# Mutating a minibinder against a SnoaL-like protein

The target is a SnoaL-like domain-containing protein from Cytophagales.

Target sequence: MKNILAIVFFSALIGCSSNSQNERTSNESSIRAVLDKQVVAWNDANINEFMKGYWKSDSILFIGSKITSGWDSTLVRYKRSYPDKAAMGKLRFEILRMDFTSSEACLVTGRYFLTREKDNPSGIFTLLFMRKNGQWVIVYDHTS

Starting binder: SSDDEDDRIEREMIREIDRFFDRIRRRLAAAGDDPEEKRRIEREIMAFMRRMQREYRRNFGGNQ

In silico complex, binder last:
């Protein structure tokens, strides 16, 4: 019995390191790391660093009350909407769902919360993450 | 005016995008762990996003 249990546990330990389970856990951690870096950058009032979470391409879409297309236009929009530390406030995310459509794409649903002197805005975001050249980046952002 | 028409087109595009992703979320919930259905959904998302980019450029990107 102990030898059979030892063999089973040894095989289960090897099986627990399966490539698909490790890949999913690694991809989730990588996406969360991108979002965590964005929060750090925002809370350092560094919009340029925050923008590194987005795919640097003319093809991204940023959706709010208006549509903004492309990385450069999205940067301009953020700087225009948040011209100083008081407008930026302090950011926190709450991730609600991560729906992988493959090992290369994930639809992330969550909430953002800003703490500012004048108010505490919050809302829902939907982000499409894609793996581009080994990096997870936001290619679509809908934030209400 | 042309600004009013541009605003209307933009609102319609946002509504279309919202409806699309609402449908996608429901399909993802129904798909569970079915990898073939998930790949079909991914292809549909990519095709939709490409169409929205073309529509955006056609209506708002002609600065030439």
């Amino acid at each position: 019995m102990k030898n059979i249990l030892a063999i089973v546990f040894f095989s289960a330990l090897i099986g627990c390191s399966s490539n698909s389970q490790n890949e999913r856990t690694s991809n989730e951690s990588s996406i969360r790391a991108v979002l965590d870096k964005q929060v750090v950058a925002w809370n350092d009032a560094n919009i340029n660093e925050f923008m590194k979470g987005y795919w640097k391409s003319d093809s991204i879409l940023f959706i709010g009350s208006k549509i903004t297309s492309g990385w450069d236009s999205t940067l301009v929009r953020y700087k225009r909407s948040y011209p100083d530390k008081a407008a930026m406030g302090k950011l926190r995310f709450e991730i609600l769902r991560m729906d992988f459509t493959s090992s290369e794409a994930c639809l992330v649903t969550g909430r953002y919360f800003l703490t500012r002197e004048k108010d505490n805005p919050s809302g829902i975001f939907t982000l499409l993450f894609m793996r581009k050249n080994g990096q997870w980046v936001i290619v679509y952002d809908h934030t209400s | 005016s042309s600004d009013d028409e541009d605003d209307r087109i933009e609102r319609e595009m946002i509504r279309e995008i919202d409806r699309f992703f609402d449908r996608i979320r429901r399909r993802l919930a129904a798909a569970g762990d079915d990898p073939e259905e998930k790949r079909r959904i991914e292809r549909e998302i990519m095709a939709f996003m490409r169409r929205m980019q073309r529509e955006y450029r056609r209506n708002f990107g002609g600065n030439q």

None of these binders has been made or assayed, so every structure and outcome here is a computed prediction.

## Variant 1

Q: What do Lys38→Arg and Gln53→Leu do to the starting binder? Lys38 hydrogen-bonds to the target's Phe100 backbone and touches Thr101. Gln53 lies against target Ser59 and Leu61, with hydrogen bonds to the Ser59 backbone and Ser69.

A: The pair ranks better and becomes the running best. Arg38 keeps the lysine's contacts and adds a salt bridge to target Asp99, while Leu53 gives up the hydrogen bonds but still covers Ser59 and Leu61. Either mutation, or their combination, could explain the gain.

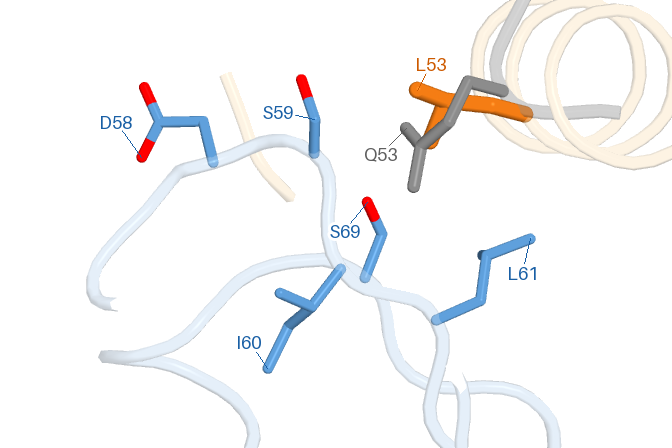
Gln53→Leu near target Ser59, Leu61 and Ser69, with the old side chain gray, the new one orange and target residues blue. These views use one predicted model apiece and draw its polar contacts as dashes; the discussion ignores those that don't recur across predictions.

## Variant 2

Q: How do Met49→Ile and Tyr56→His fare? Met49 touches target Leu128 and Tyr140. Tyr56 rests on target Ile67 and Ser69 and hydrogen-bonds to the Ile67 backbone.

A: This variant ranks better, and both mutations carry forward. Ile49 retains only Tyr140. His56 keeps the Ile67 contacts, reaches Thr68 and hydrogen-bonds to Ser69. A smaller polar ring may suit this hydroxyl-rich strand, though its effect can't be separated from that of Ile49.

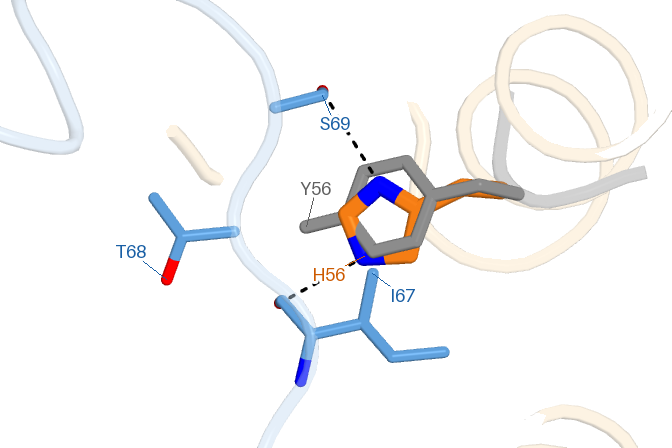
Tyr56→His beside target Ile67, Thr68 and Ser69.

## Variant 3

Q: What about Met46→Leu with Ile49→Arg? These second-helix residues touch target Met130 and Tyr140, respectively.

A: The ranking hardly moves, so the running best stays. Leu46 still meets Met130. Arg49 lies along target Val139 and Tyr140 and hydrogen-bonds to the Ser59 backbone. Arginine's long hydrocarbon stem probably stands in for the isoleucine.

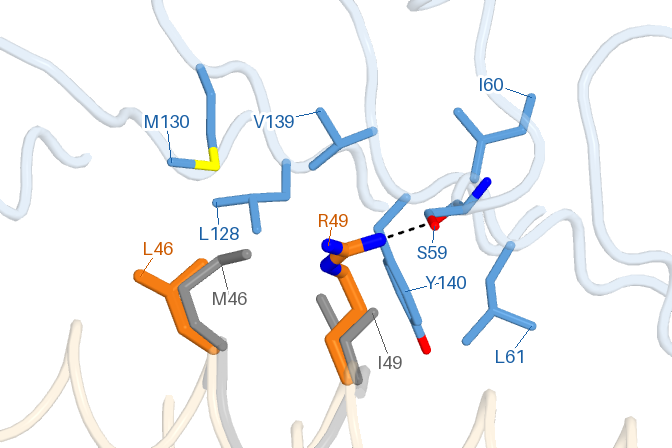
Ile49→Arg and Met46→Leu with target Ser59, Met130, Val139 and Tyr140.

## Variant 4

Q: What follows from Glu10→Asp and His56→Leu? Glu10 lies against target Lys66 and Ile67, forming a salt bridge with the first and a hydrogen bond to the backbone of the second. His56 hydrogen-bonds to that backbone and to Ser69.

A: The design ranks worse and is dropped. Asp10, one carbon shorter, only grazes its former partners. Leu56 touches Ile67 and Ser69, but its side chain cannot hydrogen-bond. Losing polar contacts at both positions is the likely cost.

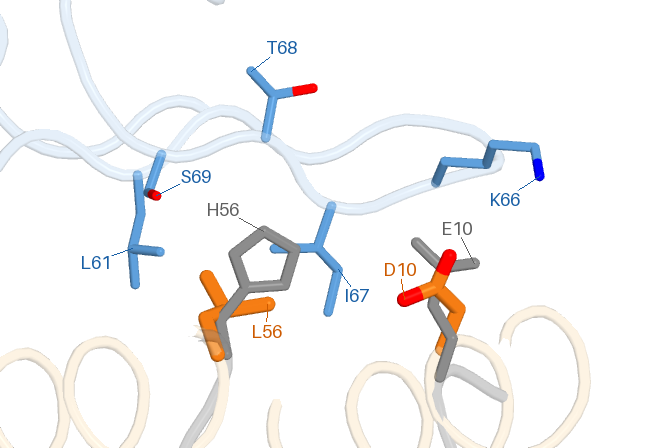
His56→Leu and Glu10→Asp along target Lys66, Ile67, Thr68 and Ser69.

## Variant 5

Q: Does Arg11→Gln make a difference? Arg11, on the binder's first helix, has no lasting contact with the target.

A: It ranks about the same and is not kept. Gln11 gains a hydrogen bond to the backbone of target Ser65, but such a bond to a loop may do little more than replace one with water.

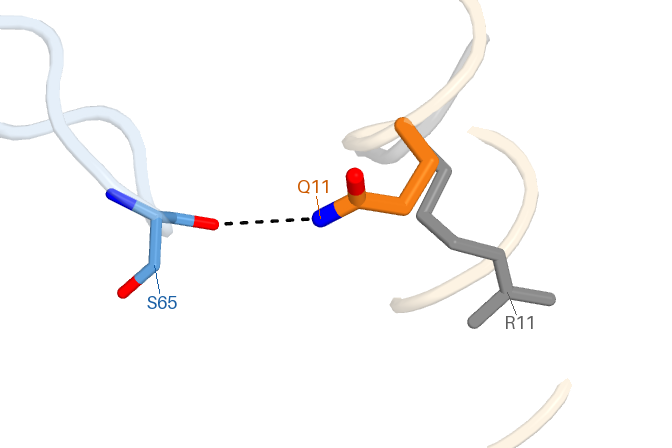
Arg11→Gln near target Ser65.

## Variant 6

Q: What happens with Ile14→Val and Arg38→Leu? Ile14 sits against target Ile63, Lys66 and Ile67. Arg38 touches target Thr101 and hydrogen-bonds to the Phe100 backbone.

A: These rank worse than the running best and are discarded. Val14 holds both isoleucines but loses Lys66, and Leu38 keeps only Thr101. Thinner packing at 14 or the loss of a long, charged side chain at 38 could be responsible.

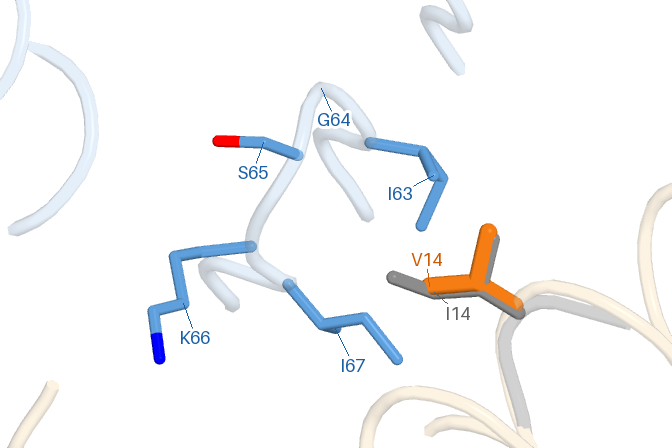
Ile14→Val beside target Ile63, Lys66 and Ile67.

## Variant 7

Q: How does the binder respond to Glu42→Asp and Ile49→Val? Glu42 touches target Thr101 and Ala105 and hydrogen-bonds to Thr101 and to both the side chain and backbone of Ser102. Ile49 leans on target Tyr140.

A: It ranks far worse, and neither mutation stays. Asp42 reaches only Thr101, and Val49 merely brushes Leu61, Leu128 and Tyr140. Each keeps its chemical character but loses a carbon, which suggests that reach matters at one or both sites.

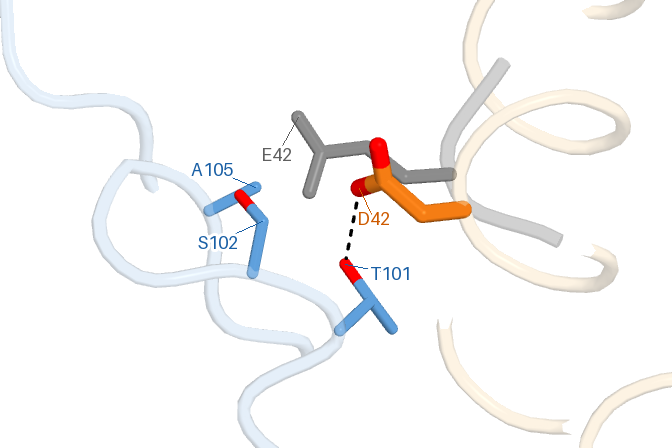
Glu42→Asp with target Thr101, Ser102 and Ala105.

## Variant 8

Q: Where do Phe21→Leu and Glu42→Tyr leave the design? Phe21 contacts target Leu107 and Tyr140, while Glu42 bonds to target Thr101 and Ser102.

A: Far worse in the ranking, so the running best holds. Leu21 loses Leu107, touching Thr126, Tyr140 and His142. Tyr42 covers Thr101 and Ala105 without any of the glutamate's hydrogen bonds. Those bonds are a plausible loss, though removing the ring at 21 may also hurt.

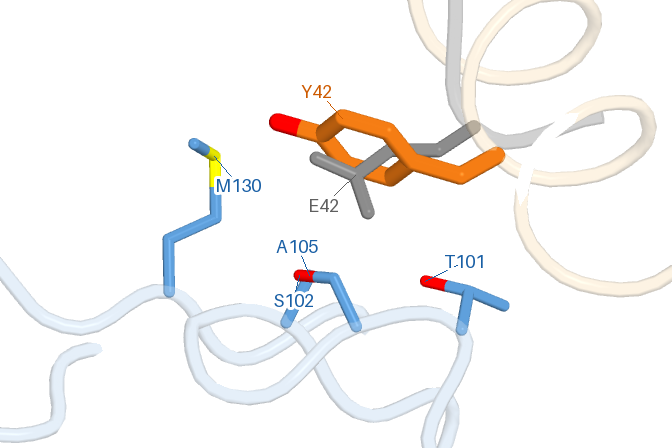
Glu42→Tyr near target Thr101, Ser102 and Ala105.

## Variant 9

Q: And Arg38→Lys with Glu42→Ile? Both original residues touch target Thr101, with Arg38 also bonding to the Phe100 backbone and Glu42 to Thr101 and Ser102.

A: The combination ranks far worse and is set aside. Lys38 keeps the arginine's contacts but sits near the target's positively charged Arg24. Ile42 touches Thr101, Ala105 and Leu128 and makes no hydrogen bonds. Nonpolar contact seems a poor substitute for a carboxylate that can accept bonds from hydroxyls and backbone.

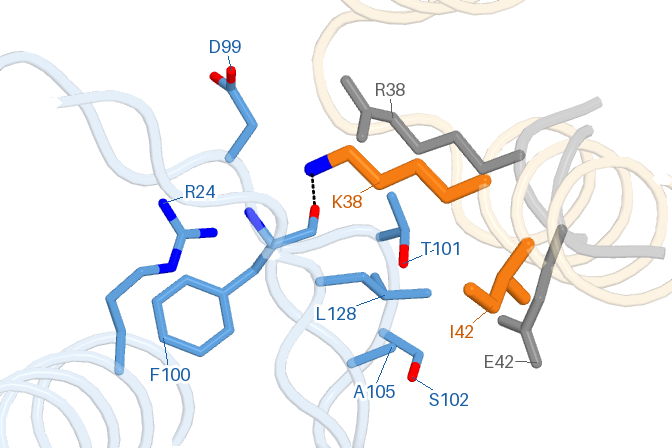
Glu42→Ile and Arg38→Lys with target Arg24, Phe100, Thr101, Ser102, Ala105 and Leu128.

## Variant 10

Q: What is the effect of Glu10→Lys and Arg39→Gly? Glu10 pairs with target Lys66 and bonds to the Ile67 backbone. Arg39 only skims target Thr101 and Ser102.

A: This one ranks far worse and goes no further. Lys10 scarcely reaches Ile67, and Gly39 scarcely reaches Thr101. The charge reversal removes the salt bridge and may repel Lys66, while glycine could loosen the second helix.

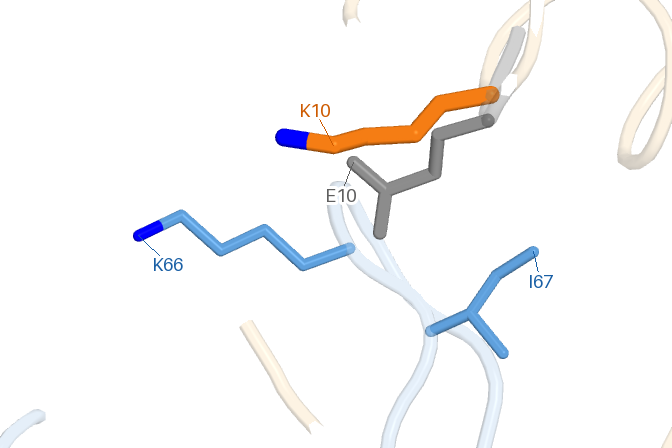
Glu10→Lys beside target Lys66 and Ile67.

## Variant 11

Q: What does Leu53→Gly do alone? Leu53 covers target Ser59 and Leu61.

A: The design ranks far worse, so leucine stays. Gly53 has only a faint contact with Leu61, and the binder also loses its Ile17 contact with target Tyr140 and its His56 contact with target Thr68. A side chain here probably both fills space and steadies the helix.

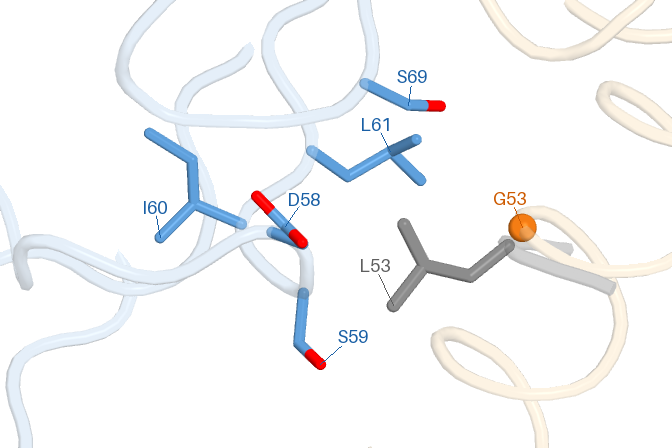
Leu53→Gly near target Ser59 and Leu61.

## Variant 12

Q: How do Glu42→Lys and Gln64→Arg compare with the running best? Glu42 bonds to target Thr101 and Ser102. Gln64, the binder's last residue, lightly brushes target Ile67 and Thr68.

A: They rank far worse and are left behind. Lys42 touches Thr101 and Ala105 without hydrogen bonds, and Arg64 finds no stable partner. Since Gln64 did so little, the lost glutamate is the likelier cause.

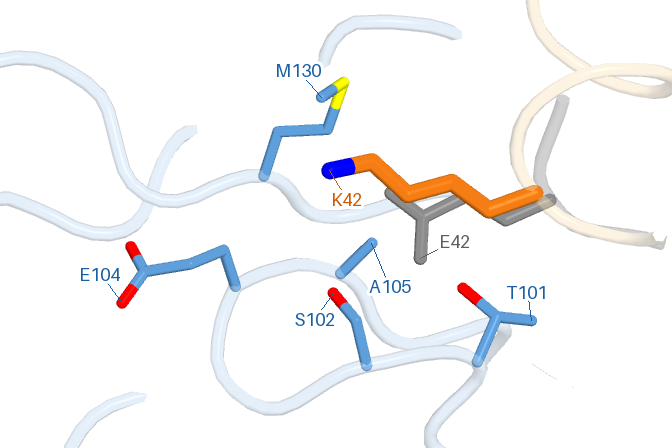
Glu42→Lys with target Thr101, Ser102, Glu104 and Ala105.

## Variant 13

Q: What comes of Ile17→Met? Ile17, in the middle of the first helix, touches target Tyr140.

A: Methionine ranks better and joins the running best. Met17 spans target Ile63 and Tyr140. Farther along the helix, binder Phe21 gains contact with target Thr126, and binder Arg25 gains contact and a backbone hydrogen bond with target Arg97. The flexible, unbranched side chain may let the whole helix settle more snugly.

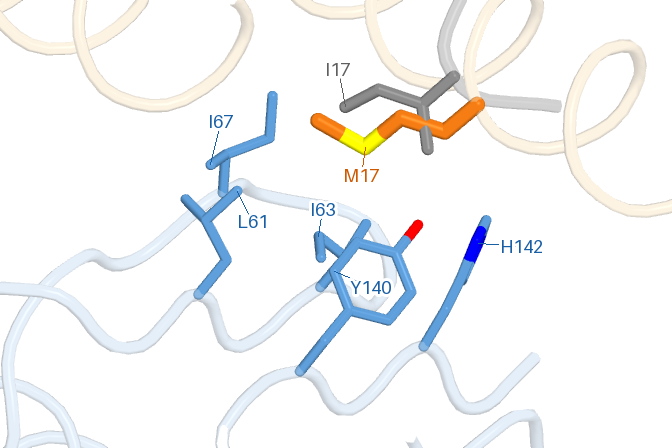
Ile17→Met near target Ile63 and Tyr140.

## Variant 14

Q: What changes with Asp7→Gln and Arg39→Gln? Asp7 forms a salt bridge with target Lys66. In the current model, Arg39 touches and hydrogen-bonds to target Ser102.

A: The variant ranks about level and is not adopted. Gln7 has no consistent partner, and Gln39 just grazes Thr101. The lost bonds may be dispensable because binder Glu10 and Glu42 already engage the same target residues.

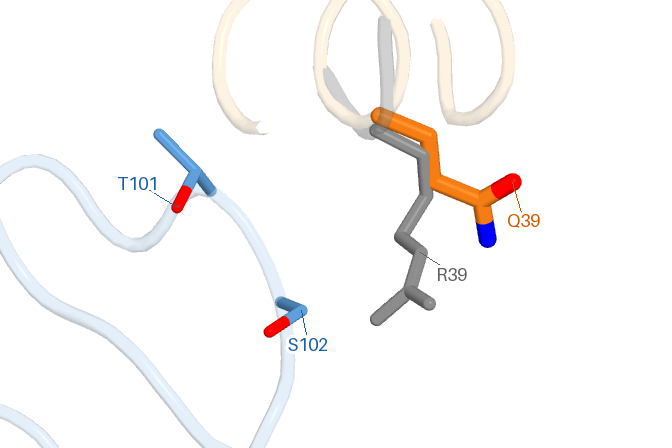
Arg39→Gln beside target Thr101 and Ser102.

## Variant 15

Q: How does Arg38→Lys fare by itself? Arg38 touches target Thr101 and bonds to the Phe100 backbone.

A: The ranking is essentially unchanged, and arginine stays. Lys38 keeps Thr101, loses the hydrogen bond and sits near target Arg24. Either long, positive residue seems acceptable, which points to Glu42→Ile as the main problem in variant 9.

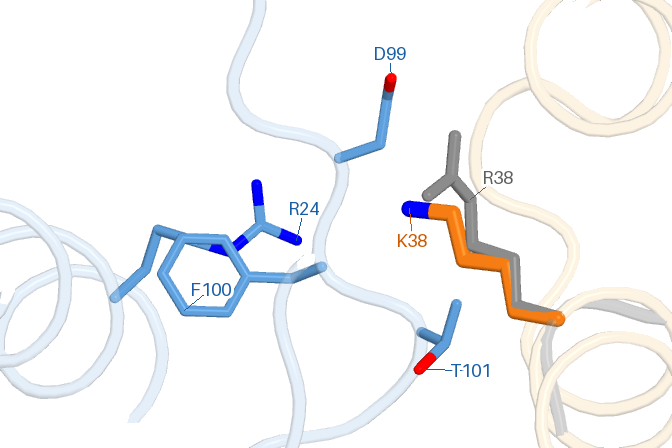
Arg38→Lys with target Arg24, Phe100 and Thr101.

## Variant 16

Q: What do Glu10→Leu and Asp18→Asn bring? Glu10 engages target Lys66 and Ile67, and Asp18 hydrogen-bonds to target His142.

A: The result ranks far worse and is rejected. The binder can't be placed reliably on the target, so there are no new contacts to interpret. Both mutations remove a negative charge from the first helix, and either loss could matter.

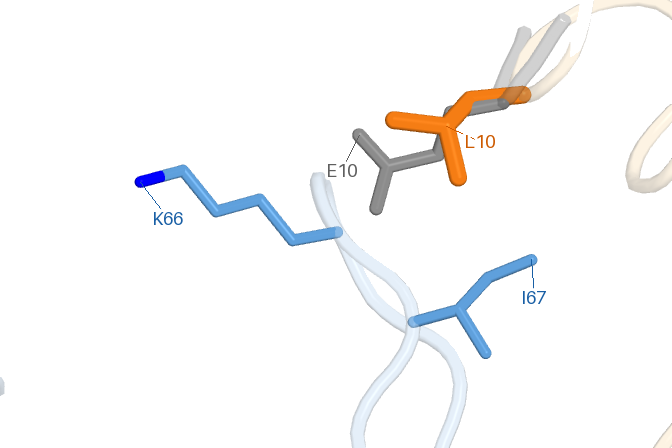
Glu10→Leu near target Lys66 and Ile67.

## Variant 17

Q: What about Met17→Ile with Glu42→Gln? Met17 touches target Ile63 and Tyr140, while Glu42 bonds to target Thr101 and Ser102.

A: Together they rank worse, leaving the running best intact. Ile17 touches both of methionine's partners, but the target contacts with Thr126 and Arg97 gained in variant 13 disappear. Gln42 rests on Thr101 without hydrogen bonds, despite its glutamate-like shape. Because this undoes an earlier gain, glutamine's share of the drop is uncertain.

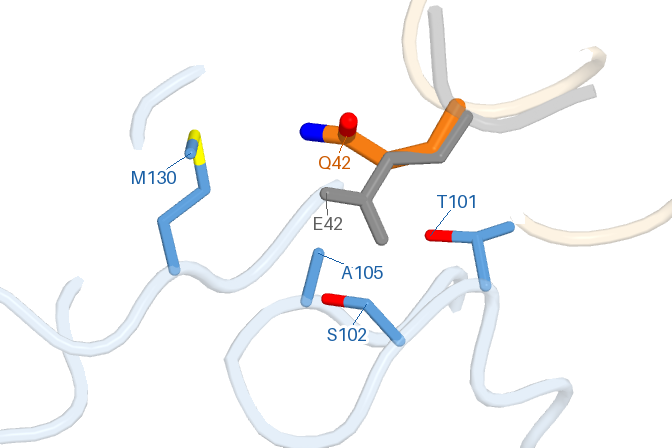
Glu42→Gln with target Thr101, Ser102 and Ala105.

## Variant 18

Q: What happens when Leu53→Gln restores the starting residue? Leu53 lies against target Ser59 and Leu61.

A: No real change in rank follows, and leucine is retained. Gln53 touches Leu61 and hydrogen-bonds to the Ser59 backbone. Set beside the glycine result, this suggests that size matters more than polarity here. Neither mutation from variant 1 costs much when reversed alone, so that gain remains unassigned.

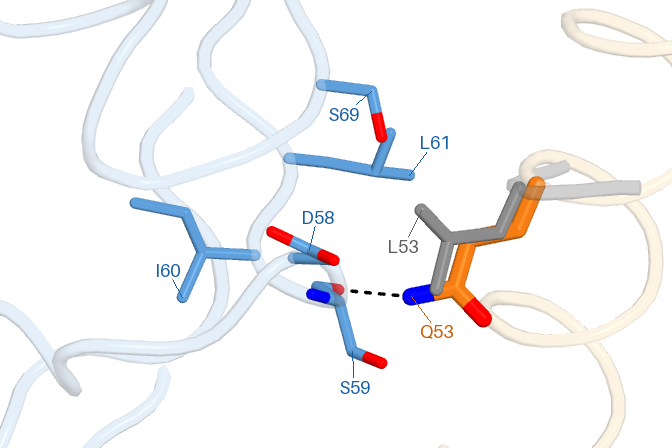
Leu53→Gln near target Ser59, Leu61 and Ser69.

## Variant 19

Q: How do Glu42→Ala and Met52→Val turn out? Glu42 bonds to target Thr101 and Ser102, and Met52 makes only glancing contact with target Leu61.

A: They rank far worse and are not carried forward. Val52 sits more firmly against Leu61, but Ala42 hardly reaches Thr101. Binder Met17 also loses target Tyr140, and binder Arg25 loses target Arg97. The missing glutamate bonds are again the likeliest explanation.

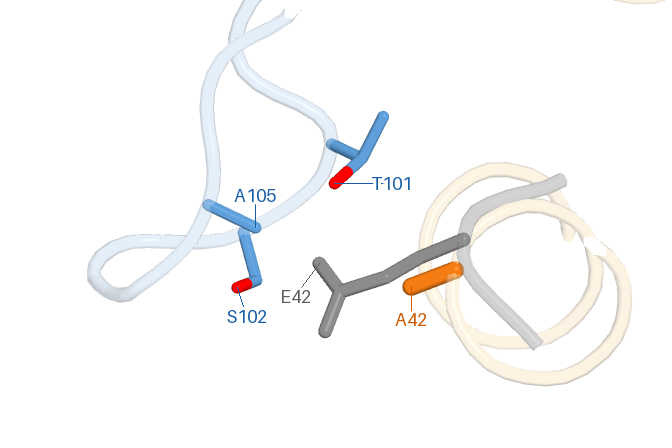
Glu42→Ala beside target Thr101, Ser102 and Ala105.

## What this target wants from a binder

The best design overall is variant 13, which carries Ile17→Met, Lys38→Arg, Met49→Ile, Gln53→Leu and Tyr56→His. It ranks far better than the start, and its interface is predicted with confidence.

Final binder: SSDDEDDRIEREMIREMDRFFDRIRRRLAAAGDDPEERRRIEREIMAFIRRMLREHRRNFGGNQ

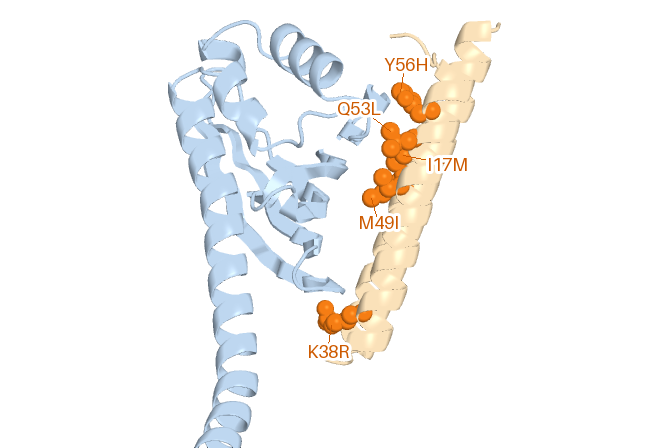
The final complex, with the target pale blue, the binder pale orange and side chains that differ from the start shown as orange spheres.

The predictions favor two glutamates on the binder: Glu42, bonding to target Thr101 and Ser102, and Glu10, engaging target Lys66 and the Ile67 backbone. Every variant replacing either ranks worse or far worse, even with aspartate, although each also carries a second mutation.

Between these anchors, the models favor substantial nonpolar side chains over the target's strands. Binder Met17, against target Ile63 and Tyr140, is the one gain traced to a single mutation. Ile14, Phe21 and Ile49 appear to support this packing, with histidine at 56 adding hydrogen bonds to target Ile67 and Ser69.

Other binder positions look more forgiving: 38 takes arginine or lysine, 53 takes leucine or glutamine, and 7, 11 and 39 accept glutamine. The predictions argue against glycine at 53, against shortening the side chains that fill the interface, and most consistently against trading away the charge or reach of Glu10 and Glu42.